# Redesigning a minibinder against a BP74 N-terminal domain-containing protein

The target is a BP74 N-terminal domain-containing protein from Actinomycetes.

Target sequence: MRRITTRIGTLAVTLLALTMGQSGQAGAAGDAAYFNMRDITGYNFVIEITRPEVIKEARDIVKSGEHKIVIGRIIKGPAFYNPQWDFHYNPDTISFADAAIEVCDATIPYVEDHLDEAGGPFLPGLYWCPWTGRLTEELTPR

Starting minibinder: NPDEEFLRRLSEEFRADAAELTAETKAKLAENPGSKRKEILEEFKRLRDRLVDQYEDIVERRFQ

The predicted pose of the binder on its target:
Amino acid sequence: MRRITTRIGTLAVTLLALTMGQSGQAGAAGDAAYFNMRDITGYNFVIEITRPEVIKEARDIVKSGEHKIVIGRIIKGPAFYNPQWDFHYNPDTISFADAAIEVCDATIPYVEDHLDEAGGPFLPGLYWCPWTGRLTEELTPR
Amino acid sequence: NPDEEFLRRLSEEFRADAAELTAETKAKLAENPGSKRKEILEEFKRLRDRLVDQYEDIVERRFQ
Repeated sequence: MRRITTRIGTLAVTLLALTMGQSGQAGAAGDAAYFNMRDITGYNFVIEITRPEVIKEARDIVKSGEHKIVIGRIIKGPAFYNPQWDFHYNPDTISFADAAIEVCDATIPYVEDHLDEAGGPFLPGLYWCPWTGRLTEELTPR
Repeated sequence: NPDEEFLRRLSEEFRADAAELTAETKAKLAENPGSKRKEILEEFKRLRDRLVDQYEDIVERRFQ
């Protein structure tokens, strides 16, 4: 179990080097942005965001350091930018909130360990809103 | 691995506390339809923030 924890942050950073430096093409329709979220367990989780207004909001959150809850629908399956985890946010569904009263809170490793149960009573509708998750930085492709 | 066991247990405990706060808030909303909703939701935000801070402190002390 400890071996998985040790590689989380390193793999997330390494994965971003594979995005080929395309993040600098500001203004192109459909350009994605990538952000790191860290929760109280110390694990990192990469979030892809595709909607321009949401990307701007995420950048403002990172600059301000304000704690906003990330809300979105998860997809059961890995993404290339998030290879440690067997799930990722659907990038078109990301939003931010001051509070989430919905039944969608869980830490990153809790979701991973209970992923087969997600979409029923656990994470209804596959919505995930980690109360302890914080956007820490925007990730730049290398 | 004692660090991974700690984080797993912490995740379970946080989820239980979050569920309790959610249930208490939903009960208050059900008992007060309309006039107190804003006040109840603002209290929820404060209590949620306090709960998060408490757990962040626990983690900080464990790994400091």

All structures and outcomes here are computed, not measured, with each effect judged by comparing predicted interfaces.

## p.Ala18Ser

Replacing Ala18 with serine is predicted to be helpful, and this mutant becomes the baseline. Alanine, in the binder's first helix, rests against the target's Trp131. Serine keeps that contact and adds a hydrogen bond to the target's Asp105. A hydroxyl offers the carboxylate a partner for little extra bulk, which probably outweighs the loss of packing between binder Leu10 and target Ile40.

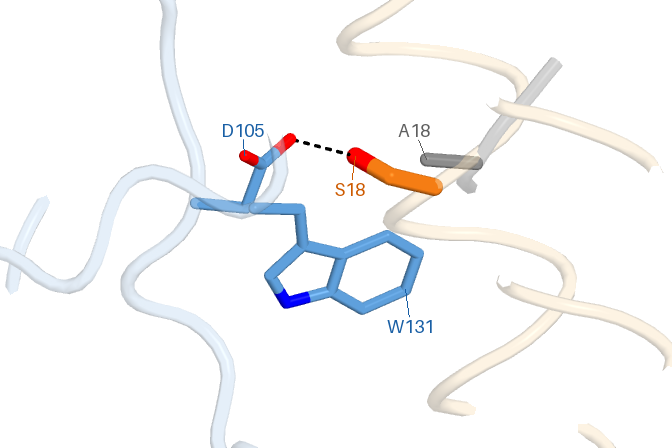
The p.Ala18Ser replacement beside Asp105 and Trp131, with the old side chain gray, the new one orange and target residues blue. Only one of the repeated predictions is pictured each time, with dashes for its possible hydrogen bonds; a bond that most other predictions lack is treated as absent in the text.

## p.Ser11Thr

The p.Ser11Thr mutant ranks far lower than the baseline. Ser11, also in the first helix, hydrogen-bonds to the target's Thr107 and nestles against Tyr110. With threonine, the binder has no reliable placement on the target. The hydroxyl is still available, so the likely trouble is the added methyl group crowding a snug site.

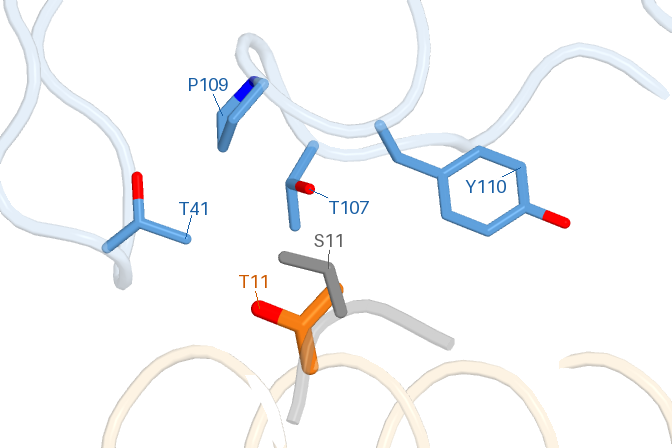
The p.Ser11Thr replacement near target Thr41, Thr107, Pro109 and Tyr110.

## p.Glu12Leu/p.Arg37Lys

Together, these replacements are predicted to be harmful. Leucine lies against the target's Tyr110 just as Glu12 does, while position 37, in the binder's second helix, makes no lasting target contact as either residue. The contacts do not explain the drop, and either replacement could be responsible.

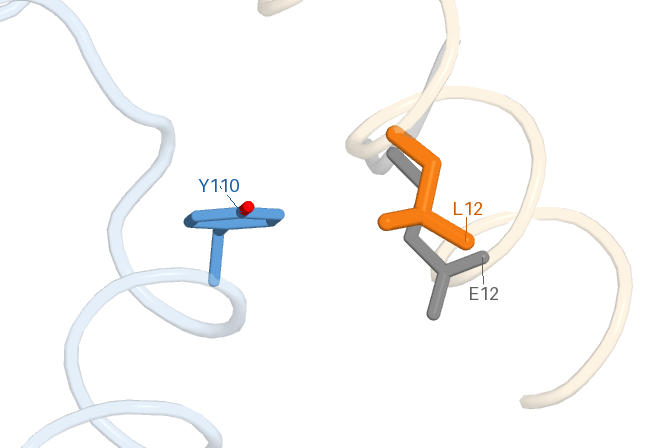
The p.Glu12Leu replacement beside target Tyr110.

## p.Leu41Tyr/p.Arg48Ile

This pair is predicted to bind much more weakly, and its docking is uncertain. In the baseline's second helix, Leu41 grazes the target's Ile101, while Arg48 lies against Trp131 and hydrogen-bonds to the backbone of Asp98. Isoleucine has neither arginine's reach nor its hydrogen-bond donors. That is a plausible cause, though the bulky tyrosine may also interfere.

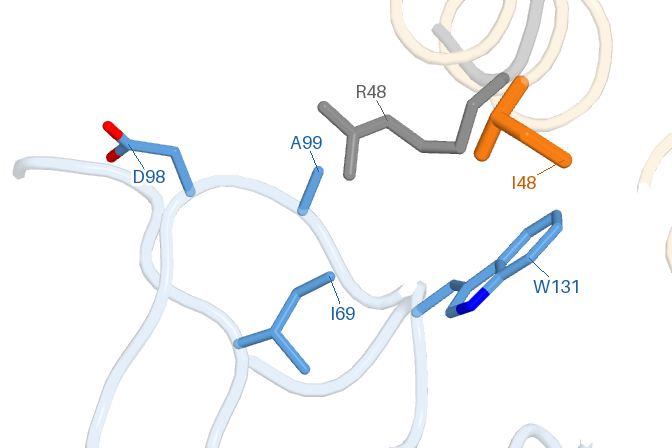
The p.Arg48Ile replacement near target Ile69, Asp98, Ala99 and Trp131, with the mutant laid onto the earlier pose.

## p.Ser11Gly/p.Ser18Val

Changing both serines ranks far lower and leaves no dependable model of the complex. Neither new residue has a hydroxyl to make the baseline's hydrogen bonds to target Thr107 and Asp105. Glycine also tends to loosen a helix, and branched valine may crowd the target's Trp131. These effects cannot be separated here.

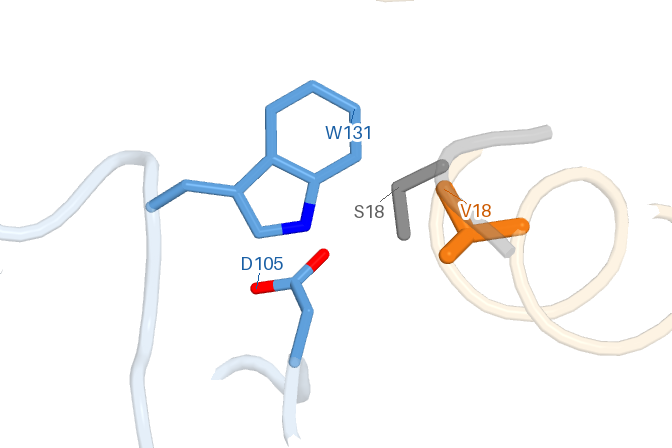
The p.Ser18Val replacement beside target Asp105 and Trp131.

## p.Leu29Ile/p.Val52Pro

This mutant is predicted to be very harmful to binding. Position 29 gives up a faint contact with the target's Ile101, and Pro52 still touches Thr132 as valine does. Elsewhere, binder Arg15 loses its hydrogen bond to the backbone of target Asp105. Proline lacks the backbone NH that a helix needs, so distortion of the second helix is a reasonable suspect, although it is not tested alone.

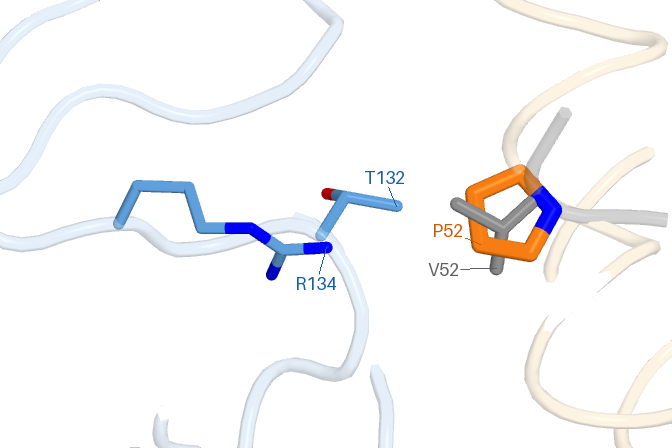
The p.Val52Pro replacement near target Thr132 and Arg134.

## p.Glu12Asp

Shortening Glu12 to aspartate is predicted to be harmless, with no gain either, so the baseline stays. Glutamate packs against the target's Tyr110, whereas aspartate only brushes Tyr110 and His114. Close packing from this position seems to contribute little.

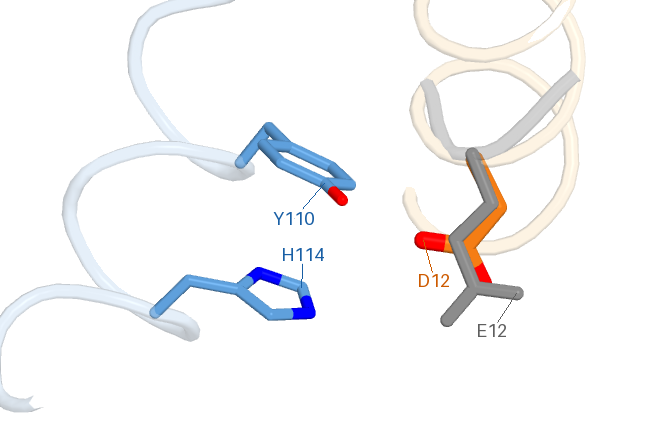
The p.Glu12Asp replacement near target Tyr110 and His114.

## p.Glu56Ala

The ranking hardly moves with p.Glu56Ala, and it is not carried forward. Glu56, late in the second helix, leans on the target's Ile40, which alanine no longer reaches. Meanwhile, binder Glu12 gains a hydrogen bond to target His114. Either the lost contact matters little or the new one offsets it.

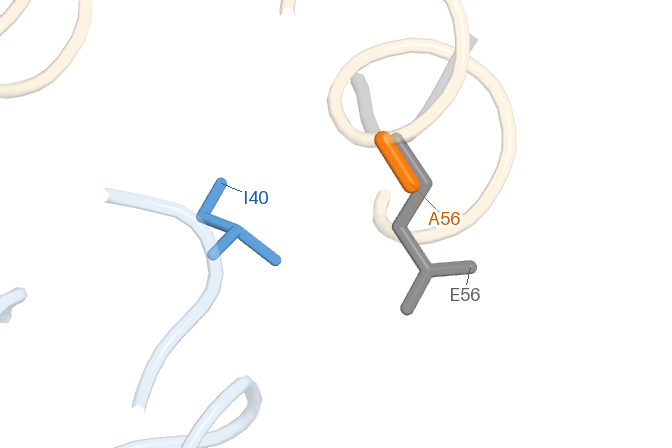
The p.Glu56Ala replacement near target Ile40.

## p.Ser11Met/p.Glu12Gln

Predicted binding is much weaker with this pair, and no convincing complex emerges. Glutamine is close in shape to the glutamate that touches target Tyr110, but methionine is far longer than serine and cannot reproduce its hydrogen bond to Thr107. Given the threonine result, position 11 is the likelier cause.

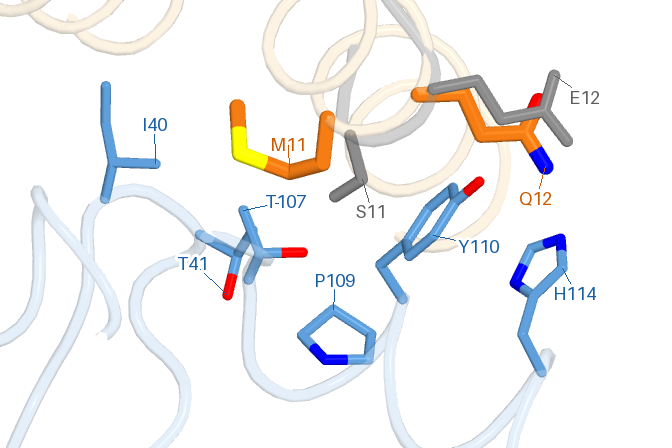
The p.Ser11Met/p.Glu12Gln replacements near target Thr107, Pro109, Tyr110 and His114, with the mutant laid onto the earlier pose.

## p.Leu7Glu/p.Glu56Ile

These two replacements rank far lower, with the binder's position left in doubt. In the baseline, Leu7 packs against the target's Thr41, and Glu56 against neighboring Ile40. Since position 56 tolerates alanine, suspicion falls on putting a charge in place of nonpolar Leu7. A poor fit of isoleucine remains possible too.

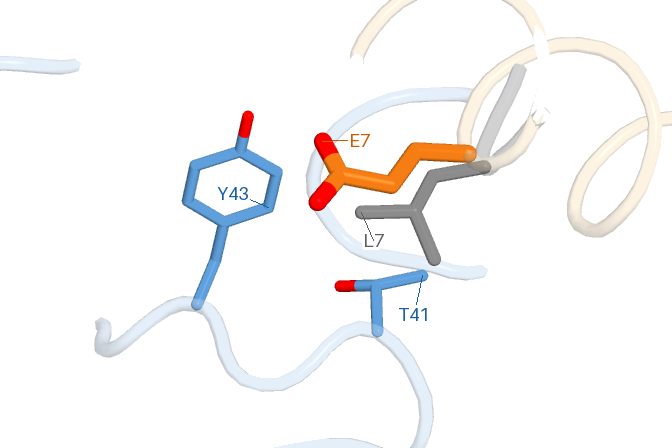
The p.Leu7Glu replacement near target Thr41 and Tyr43, with the mutant laid onto the earlier pose.

## p.Ser18Leu

On its own, p.Ser18Leu is predicted to be severely harmful. Serine sits against the target's Asp105 and Trp131, but the leucine mutant cannot be placed with confidence. Losing the hydrogen bond is unlikely to be the whole explanation, because the original alanine docks without it. The site probably has room only for a small side chain, which also fits the valine mutant.

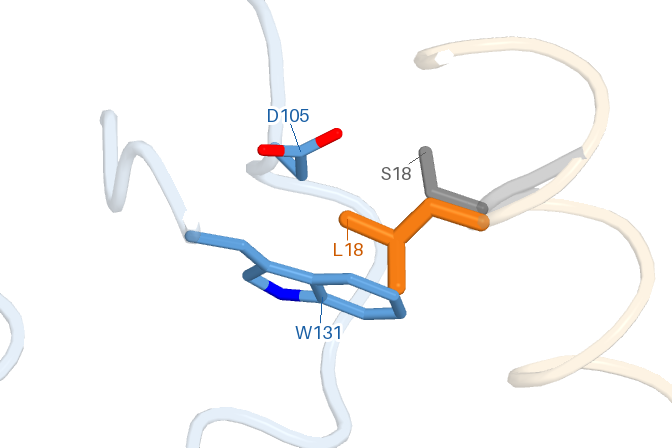
The p.Ser18Leu replacement beside target Asp105 and Trp131, with the mutant laid onto the earlier pose.

## p.Leu21Met/p.Leu51Tyr

This combination ranks lower than the baseline. Met21 preserves leucine's packing on the target's Trp131, while Tyr51 loses a marginal contact with the same ring. Binder Thr22 also picks up target Val103. Such modest shifts do not clearly account for the outcome, though altered packing between the binder's helices might.

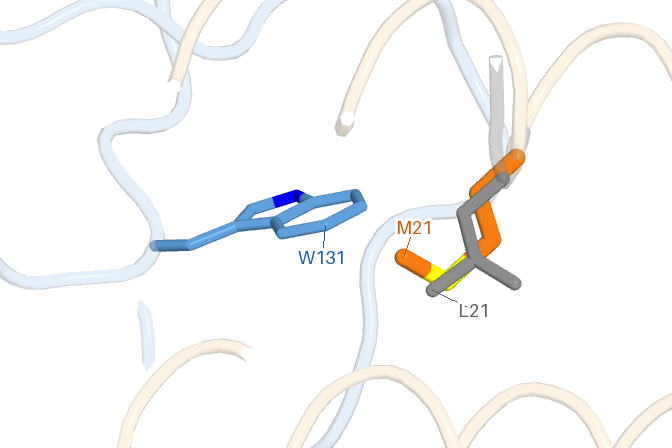
The p.Leu21Met replacement beside target Trp131.

## p.Leu10Val/p.Glu12Lys

The pair is predicted to be harmless but offers no advantage, and the baseline is retained. Valine skims the target's Ile40 as Leu10 does, lysine makes lighter contact with Tyr110 than Glu12, and binder Val52 gains contact with Trp131. Tolerating a charge reversal suggests that position 12 need not be acidic.

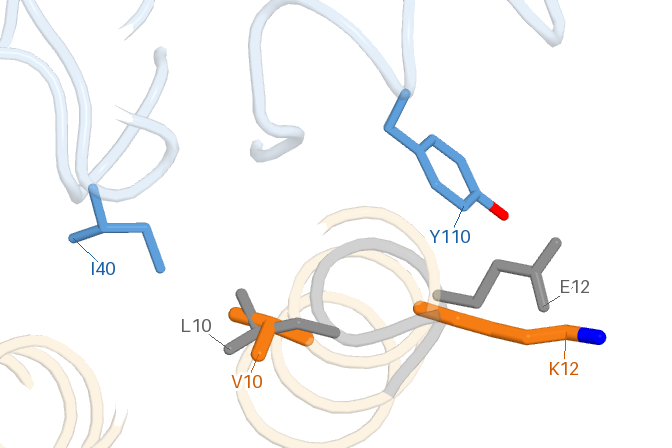
The p.Leu10Val/p.Glu12Lys replacements near target Ile40 and Tyr110.

## p.Arg15Ala

Trimming Arg15 to alanine leaves predicted binding about the same, so the baseline is unchanged. Arginine extends from the first helix to the target's Tyr110 and Phe122 and hydrogen-bonds to the backbone of Asp105. Alanine keeps only the Tyr110 contact. Arginine's extra interactions may barely repay the cost of immobilizing a long, charged side chain.

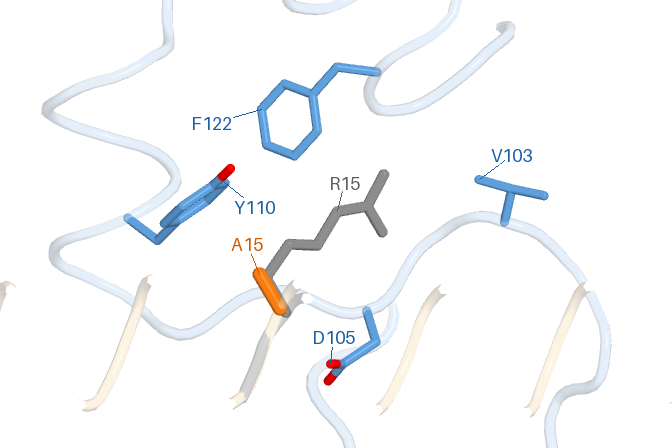
The p.Arg15Ala replacement near target Val103, Asp105, Tyr110 and Phe122.

## p.Arg15Tyr

With tyrosine at position 15, the binder is predicted to bind more tightly, and this mutant becomes the baseline. Tyr15 gives up the hydrogen bond to target Asp105 but keeps the packing against Tyr110 and Phe122. A rigid ring probably suits these aromatic neighbors better than flexible arginine does. Other contacts shift too: binder Glu12 hydrogen-bonds to target His114, binder Arg48 meets target Ala99, and binder Phe14 slips off target Trp131.

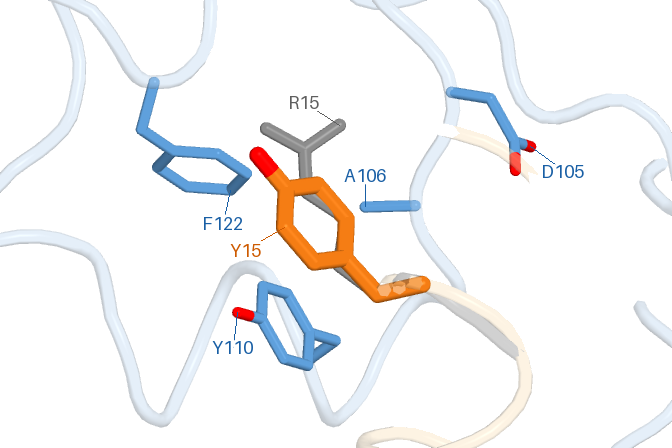
The p.Arg15Tyr replacement near target Asp105, Ala106, Tyr110 and Phe122, with the old binder laid onto the new pose.

## p.Ala23Leu/p.Leu41Ile

This mutant ranks higher, and both replacements join the baseline. Ala23 has no persistent target contact, but leucine reaches the target's Val103. On the second helix, Ile41 packs against target Ile101, which leucine only grazes. Binder Thr22 also settles against target Ile101 and Glu102.

Some contacts fade: those of binder Leu7, Glu12 and Arg48 with target Tyr43, His114 and Ala99, respectively. Better nonpolar coverage of the loop carrying Ile101 and Val103 plausibly explains the net gain, but neither replacement can be credited alone.

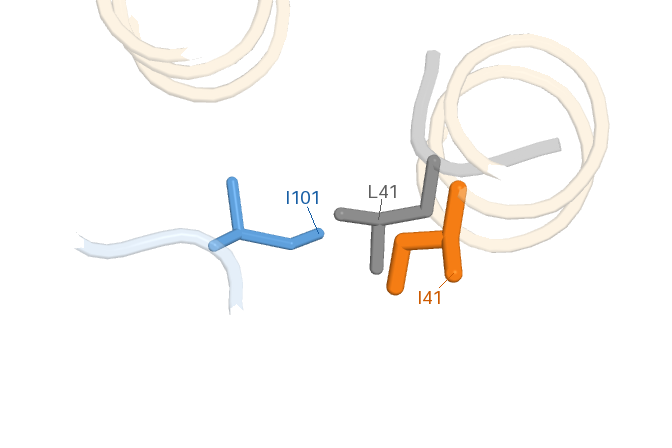
The p.Leu41Ile replacement beside target Ile101.

## p.Lys26Arg

Swapping Lys26 for arginine makes no real difference to the ranking, and lysine stays. Both form a salt bridge from the first helix to the target's Glu102, and arginine adds a hydrogen bond to the backbone of Ile101. That bond may be worth little if water would otherwise satisfy the same groups.

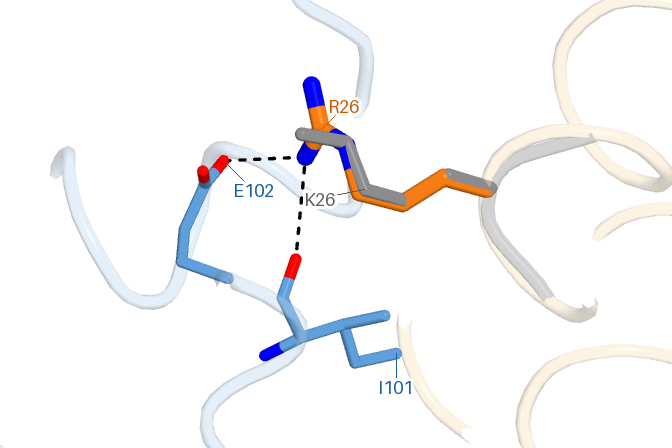
The p.Lys26Arg replacement near target Ile101 and Glu102, with the old binder laid onto the new pose.

## The resulting design

The best design carries p.Arg15Tyr/p.Ala18Ser/p.Ala23Leu/p.Leu41Ile. It ranks far higher than the starting binder, and its interface is predicted with confidence.

Final sequence: NPDEEFLRRLSEEFYADSAELTLETKAKLAENPGSKRKEIIEEFKRLRDRLVDQYEDIVERRFQ

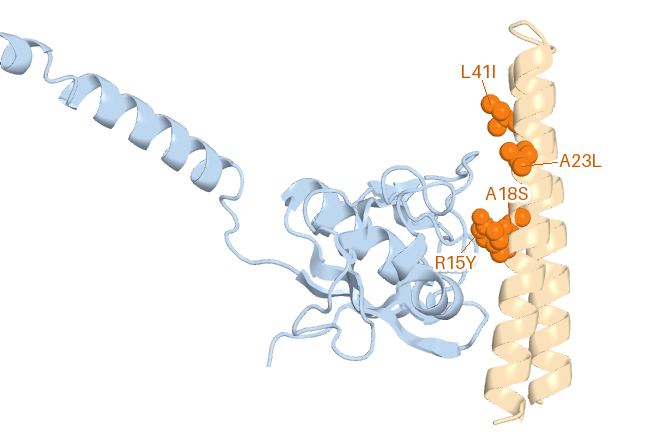
The whole final complex, with the target pale blue, the binder pale orange and side chains that differ from the start as orange spheres.

## What this target wants from a binder

The predictions favor small hydroxyl side chains at binder positions 11 and 18, where serines hydrogen-bond to the target's Thr107 and Asp105. They favor tyrosine at position 15, against the target's Tyr110 and Phe122. The aliphatic pair Leu23 and Ile41 is favored for covering the target's Val103 and Ile101.

In the final model, binder Phe14, Leu21, Phe44 and Arg48 surround the target's Trp131, with Arg48 also bonding to the backbone of Asp98. Binder Leu7 rests on target Thr41. None of these is changed in isolation, so keeping them is a cautious choice. Binder Arg8, Lys26 and Glu56 form salt bridges with target Asp113, Glu102 and Arg134, although position 26 accepts arginine and position 56 accepts alanine. Position 12 tolerates side chains of either charge.

The predictions argue most clearly against added bulk at binder positions 11 and 18, even a single methyl group at 11. On evidence from paired replacements only, they also discourage proline within the second helix, a charge at position 7 and the loss of Arg48.